# Designing a minibinder against a glutaredoxin domain

The target is a glutaredoxin domain-containing protein from Spirochaetota.

Target sequence: MLKKHERYNMFESIQWLEKEGRGNPAGLTLLTLSTCGFCKSARRYLEERGLAFRYLELNTISPEDKTAIKEEFRAKFERRPSFPTLIIEENRFLVGFNKEQWDEEIFPDNA

Starting binder: GMSLEEFLESKEFKAQQREMERDLQKLLRKHSGSKRKQKLVQEFFSELGYIQLEAIDKGLSPEEVKRLIREMRREFRRILRKNGMSYKFKQ

Structure prediction before any mutation:
């Protein structure tokens, strides 16, 4: 009865790449660069576990979108994004791919 | 010489990234019991990402990127040493 449909509102003007899987793709947002090998490891992790997520490559989007993402990330998390960065539920983030940490943060009930 | 785009897609740069990732993952596993030490490793990821994005935004040359990465790796080794995390990654 309340407005439960409006759960994810960061980056709403951005055209994301989306991967199909379990969950809402807006619940897992991956910031990457197309030339970043660490980012490929992070994407593979999510894909191998069948998770829905959205991502983009900041070096391939418009300057306006890149600025908006950097500004919104800084406004919420008080630092500039690095790569890869995984934003979880729009309320926390992980920098760099750390399989053990990602296992704990993404699947806390299985820990 | 080689353009920045060609360098970032090169086998040389990709191999360097794989070596660095292997080294970082070893440090994360070795220090899995210390959130503080794991955070130090994650700050290294932050610096690598900033270098690449800044290079792309400003049009830095491959030589400038190589120099920045060398300087950052030297500083990271110094930080690791000061924190009891000395590292020797070549086997």
């Amino acid at each position: 009865m309340l407005k439960k449909h409006e759960r994810y509102n960061m980056f709403e003007s951005i055209q994301w790449l989306e991967k199909e899987g379990r969950g809402n793709p807006a619940g897992l947002t991956l910031l990457t660069l197309s030339t970043c090998g660490f980012c490929k490891s992070a994407r593979r992790y999510l894909e191998e576990r069948g998770l829905a997520f959205r991502y983009l490559e900041l070096n391939t989007i418009s300057p306006e979108d890149k600025t908006a993402i950097k500004e919104e990330f800084r406004a919420k998390f008080e630092r500039r994004p690095s790569f890869p960065t995984l934003i979880i539920e729009e309320n926390r983030f992980l920098v760099g791919f750390n399989k053990e940490q990602w296992d704990e943060e993404i699947f806390p009930d299985n820990a | 010489g080689m353009s920045l785009e060609e360098f970032l897609e090169s086998k040389e740069f990709k191999a360097q990234q794989r070596e660095m990732e292997r080294d970082l993952q070893k440090l994360l596993r070795k220090h899995s019991g210390s959130k503080r030490k794991q955070k130090l490793v994650q700050e290294f990821f932050s610096e690598l990402g900033y270098i690449q994005l800044e290079a792309i935004d400003k049009g830095l040359s491959p030589e400038e990127v190589k120099r920045l990465i060398r300087e950052m790796r030297r500083e990271f080794r110094r930080i690791l040493r000061k924190n009891g995390m000395s590292y020797k990654f070549k086997q």

Every structure and binding outcome here comes from prediction, and none from measurement.

## The contacts around target Phe38 and Ser82

The first step combines L24F in binder helix 2 with L48F in helix 3. Leu24 grazes target Phe38, and Leu48 rests against it. The pair is predicted to weaken binding. Binder Phe24 now meets that ring, but Phe48 has no lasting contact, so the extra bulk may simply fit poorly.

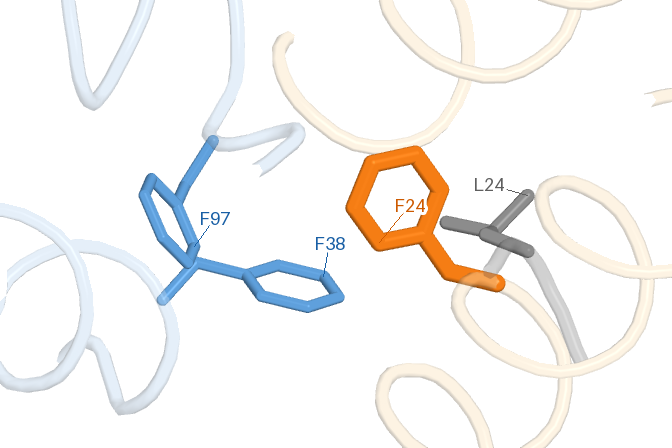
L24F beside target Phe38 and Phe97, with the old side chain gray, the new orange and target residues blue. These views use one predicted model apiece and draw its polar contacts as dashes; only those that persist from model to model count as bonds in the text.

S46A alters a helix 3 serine that shares a backbone hydrogen bond with target Ser82. Versus the incumbent, still the starting design, S46A is predicted to bind better, and it is carried forward. The contacts are unchanged and offer no explanation, though alanine's preference for helices may contribute.

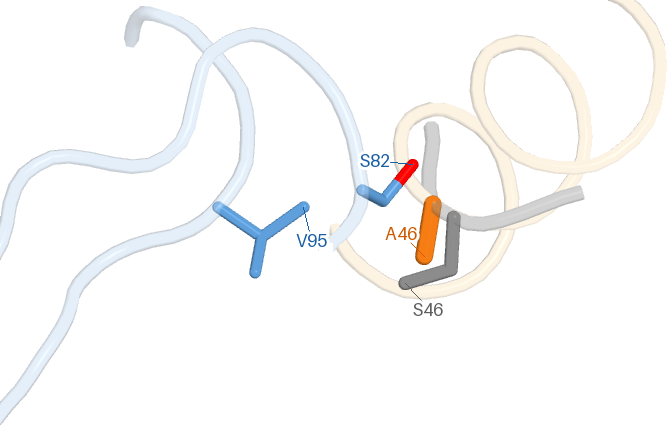
S46A beside target Ser82 and Val95.

Next come K11P, at a helix 2 position without target contact, and G49N, where glycine brushes target Leu33, Ser82 and Phe83. The variant's predicted binding falls far below the incumbent's. Binder Asn49 reaches target Cys36 and Phe83, but hydrogen bonds to target Thr35, Arg80 and Ser82 disappear. Proline may distort the helix, although this step cannot separate the mutations.

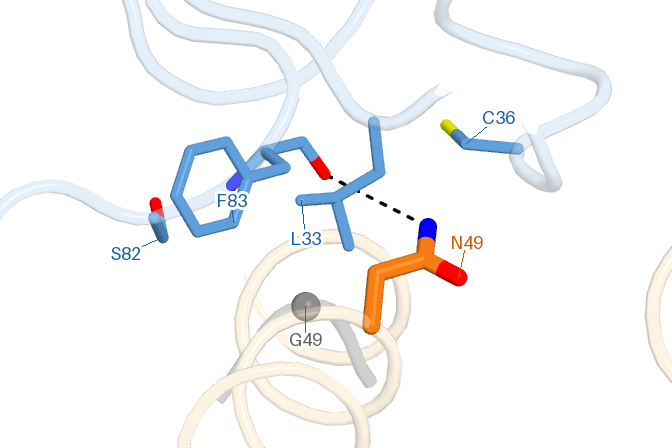
G49N among target Leu33, Cys36, Ser82 and Phe83.

E21M and L24Y both alter helix 2. Glu21 touches target Phe38 and hydrogen-bonds to target Ser41, while Leu24 has no firm partner. The model says the interface stays about as strong, and the incumbent remains. Binder Met21 covers target Gly37 and Phe38. Binder Tyr24 bonds to the backbone of target Phe97 as binder Gln25 lets go of it, suggesting an even exchange.

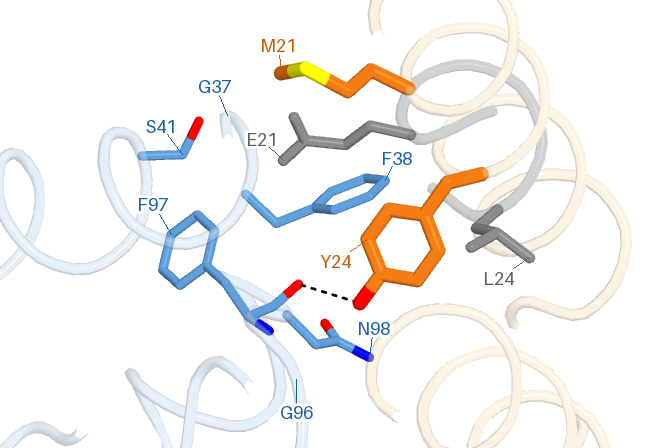
E21M and L24Y near target Gly37, Phe38, Ser41 and Phe97.

Q17G removes a side chain bonded to the target backbone at Thr35 and Gly37, while F45A removes a ring lying against target Phe38 and Gly96. Benchmarked against the incumbent, the variant ranks far lower for predicted binding. Binder Gly17 holds nothing and Ala45 only skims target Phe83. Lost hydrogen bonds and lost nonpolar burial could both contribute.

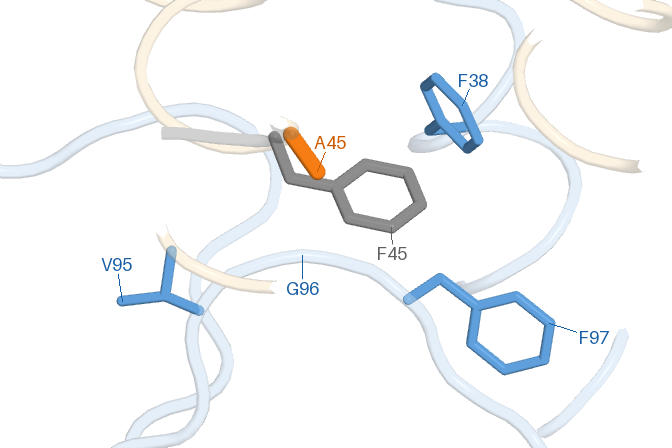
F45A beside target Phe38, Val95, Gly96 and Phe97.

## The binder's outer surface and the patch at target Leu33 and Thr35

E71R reverses a helix 4 charge that lies away from the target. The likely effect is that binding gets weaker. Binder Arg71 finds no target partner either, so the contacts do not explain the result.

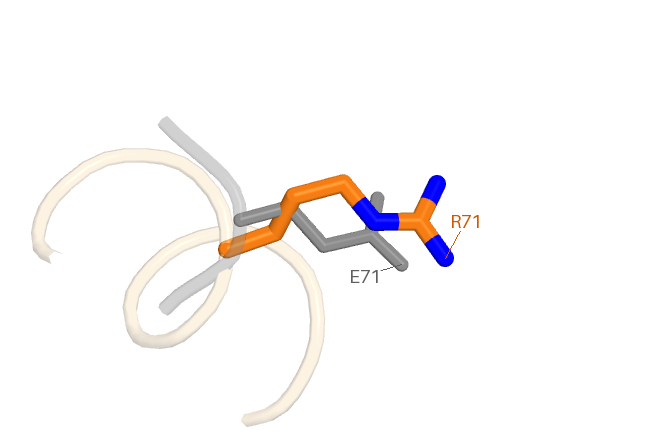
E71R, with no target residue near enough to draw.

E9Q neutralizes a helix 1 residue resting on target Thr35, and L53V shortens a helix 3 residue touching target Lys70 and Phe83. Together they greatly weaken predicted binding. Binder Gln9 retains only a glancing contact, while Val53 trades target Lys70 for Leu33. Valine's shorter reach and poorer fit to helices may matter.

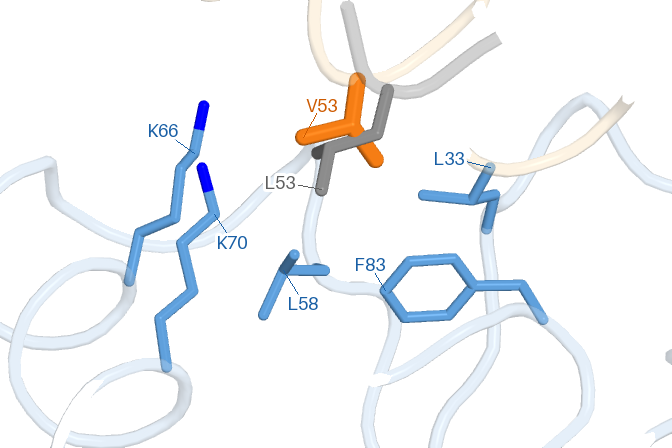
L53V among target Leu33, Lys70 and Phe83.

E9D, E21K and Q52L arrive together. Binder Glu9 touches target Thr35, Glu21 meets target Phe38 and Ser41, and Gln52 lies against target Leu33 while hydrogen-bonding to Thr35. Versus the incumbent, the variant is predicted to bind far worse. It cannot be placed reliably on the target, leaving no contacts to interpret.

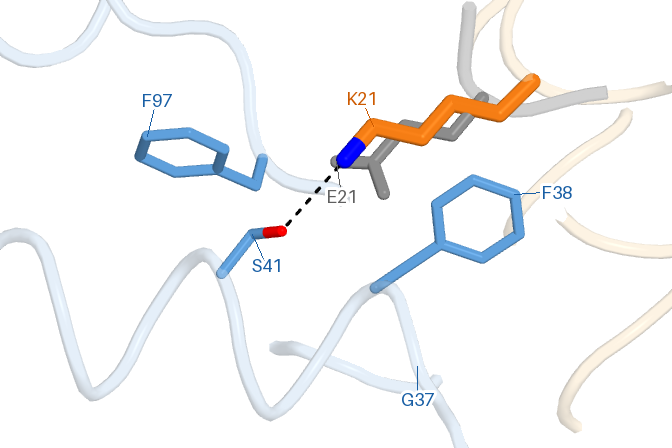
E21K near target Gly37, Phe38, Ser41 and Phe97.

## The target loops facing helices 2 and 3

The next step joins E21S, S32T and F45M. Binder Glu21 and Phe45 both contact target Phe38, and loop residue Ser32 grazes target Glu100. In predicted binding, the variant greatly underperforms the incumbent. Binder Ser21 and Met45 still reach target Phe38, but hydrogen bonds to target Ser41 and Ser82 vanish. Flexible methionine may be a poor substitute for an aromatic ring.

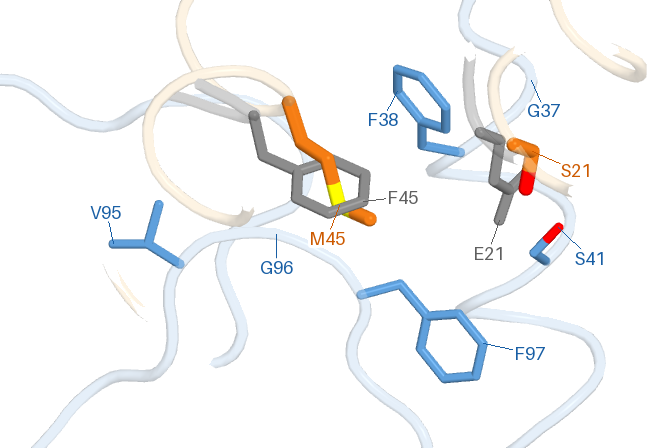
F45M and E21S around target Phe38, Ser41, Gly96 and Phe97.

L8M changes a leucine touching target Thr35. Its partner Y50H changes a tyrosine that spans target Arg80, Pro81 and Ser82 and bonds to the Arg80 backbone. The model says the pair greatly weakens the interface. Binder Met8 scarcely reaches its partner, and His50 leans only on target Arg80, moving its hydrogen bond to the Pro81 backbone. The smaller ring probably covers this loop less well.

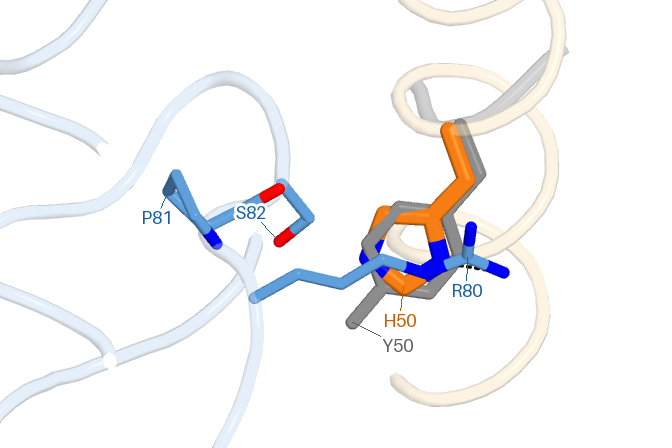
Y50H beside target Arg80, Pro81 and Ser82.

Q16M, Q17D and E21M all fall in helix 2. Gln16 has no target partner, Gln17 bonds to target Thr35 and Gly37, and Glu21 contacts target Phe38 and Ser41. Benchmarked against the incumbent, the variant ranks higher for predicted binding, and all three mutations are kept. Binder Asp17 retains the backbone bond to target Gly37, while Met21 lies over target Gly37 and Phe38. A carboxylate may suit backbone amides at the start of a target helix, and methionine the adjacent ring, but neither is tested alone.

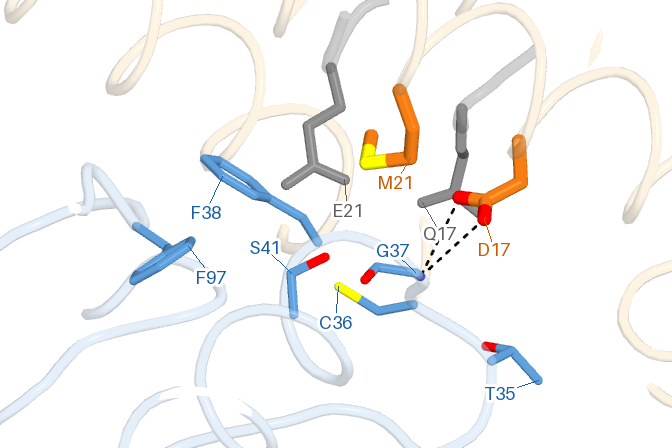
Q17D and E21M near target Thr35, Gly37, Phe38 and Ser41.

G49N now accompanies R77E. Binder Gly49 lightly touches target Leu33 and Phe83, and Arg77 in helix 4 makes no contact. The likely effect is that binding gets stronger, and this variant becomes the incumbent. Binder Asn49 settles against target Cys36 and bonds to the Phe83 backbone, plausibly filling space left by glycine. Binder Glu77 remains off the interface but could act indirectly. The earlier loss with G49N may therefore reflect K11P or the different background.

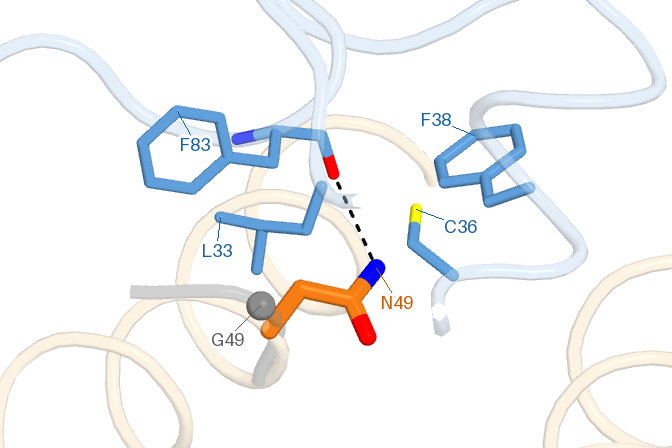
G49N among target Leu33, Cys36, Phe38 and Phe83.

## The polar edges of the site

S32K and K39L alter loop and helix 3 residues that currently lack target contacts. The pair leaves predicted binding essentially unchanged and is not kept. Binder Lys32 brushes target Glu100, and Leu39 brushes target Gln101, probably too lightly to matter.

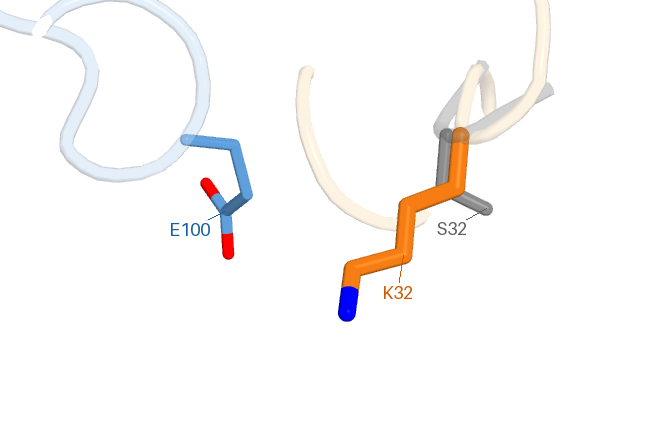
S32K beside target Glu100.

D57E lengthens a helix 3 side chain that forms salt bridges with target Lys66 and Lys70. Versus the incumbent, it is predicted to bind about equally well, so Asp57 stays. Glutamate preserves both bridges, suggesting that the flexible lysines accommodate either length.

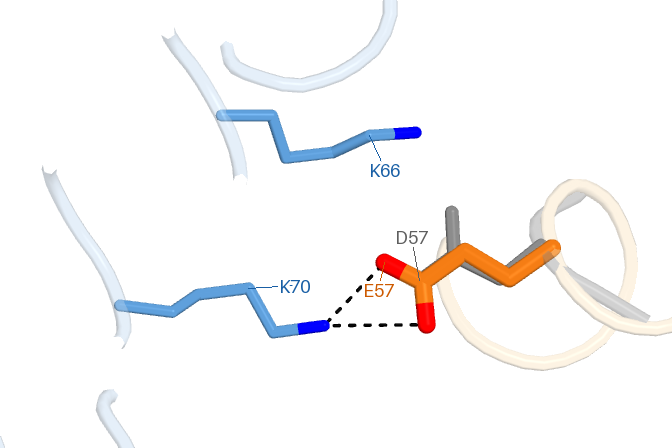
D57E beside target Lys66 and Lys70.

The following step pairs D57E, at the same salt bridges, with M20D, at a helix 2 position without steady contact. The variant's predicted binding parallels the incumbent's, and neither mutation is kept. The bridges persist and binder Asp20 finds no partner, consistent with little change.

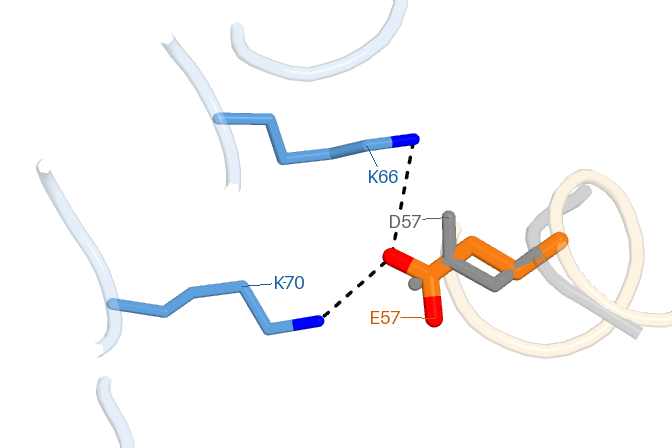
D57E, again with target Lys66 and Lys70.

L24Y, L28W and Q52D follow. Binder Leu24 rests on target Phe38, Leu28 skims target Asn98, and Gln52 contacts target Leu33 and Thr35. The model says the interface becomes much weaker. Both new rings reach target Asn98, but binder Gln38 and Gln42 lose their hydrogen bonds to it, and binder Asp52 lacks the bond to target Thr35. The added bulk may displace more useful polar contacts.

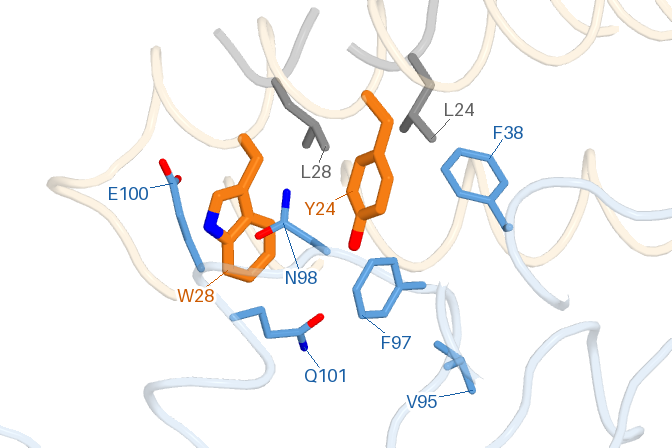
L24Y and L28W near target Phe38, Asn98 and Gln101.

I56L changes a helix 3 residue in marginal contact with target Asn59 and Lys66. Benchmarked against the incumbent, it ranks about equally for predicted binding and is not adopted. Binder Leu56 only grazes target Asn59, so branching here probably matters little.

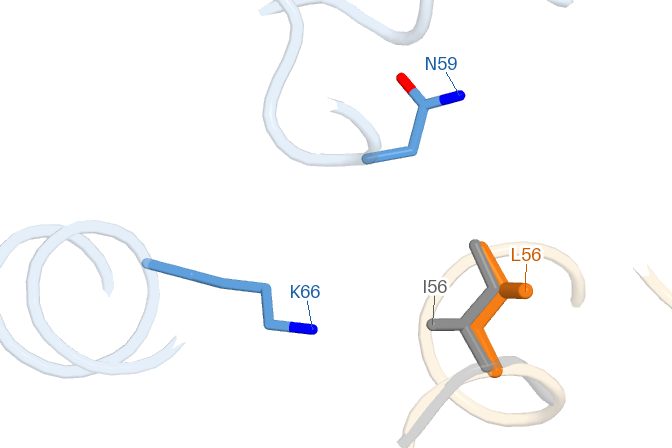
I56L beside target Asn59 and Lys66.

## The interface as a whole

The best design carries Q16M, Q17D, E21M, S46A, G49N and R77E, and is predicted to bind far better than the start.

Final binder: GMSLEEFLESKEFKAMDREMMRDLQKLLRKHSGSKRKQKLVQEFFAELNYIQLEAIDKGLSPEEVKRLIREMRREFERILRKNGMSYKFKQ

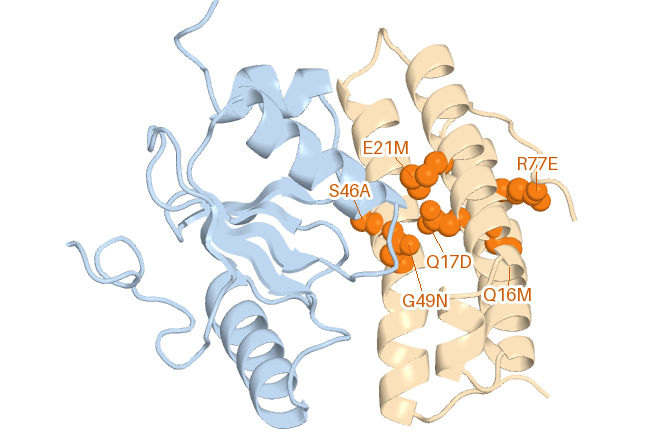
The final complex, with the target pale blue, the binder pale orange and mutated side chains as orange spheres.

The predictions favor nonpolar cover for target Phe38, supplied by binder Met21, Leu24 and Phe45. Along helix 3 they favor a small alanine at 46, a broad tyrosine at 50 against target Arg80 and Phe83, and leucine at 53.

They also favor polar side chains that meet the target backbone: binder Asp17 at Gly37, Gln42 at Val95 and Asn49 at Phe83. Binder glutamines 38 and 42 hold target Asn98, and glutamine 52 holds target Thr35. Acidic residues match the basic patches, with binder Glu47 facing target Arg79 and Arg80, and either aspartate or glutamate at 57 facing target Lys66 and Lys70.

The predictions disfavor smaller side chains at binder positions 45, 50, 52 and 53, larger rings at 28 and 48, and proline at 11, although each of these appears only alongside other mutations. E71R is disfavored on its own, despite lying outside the interface.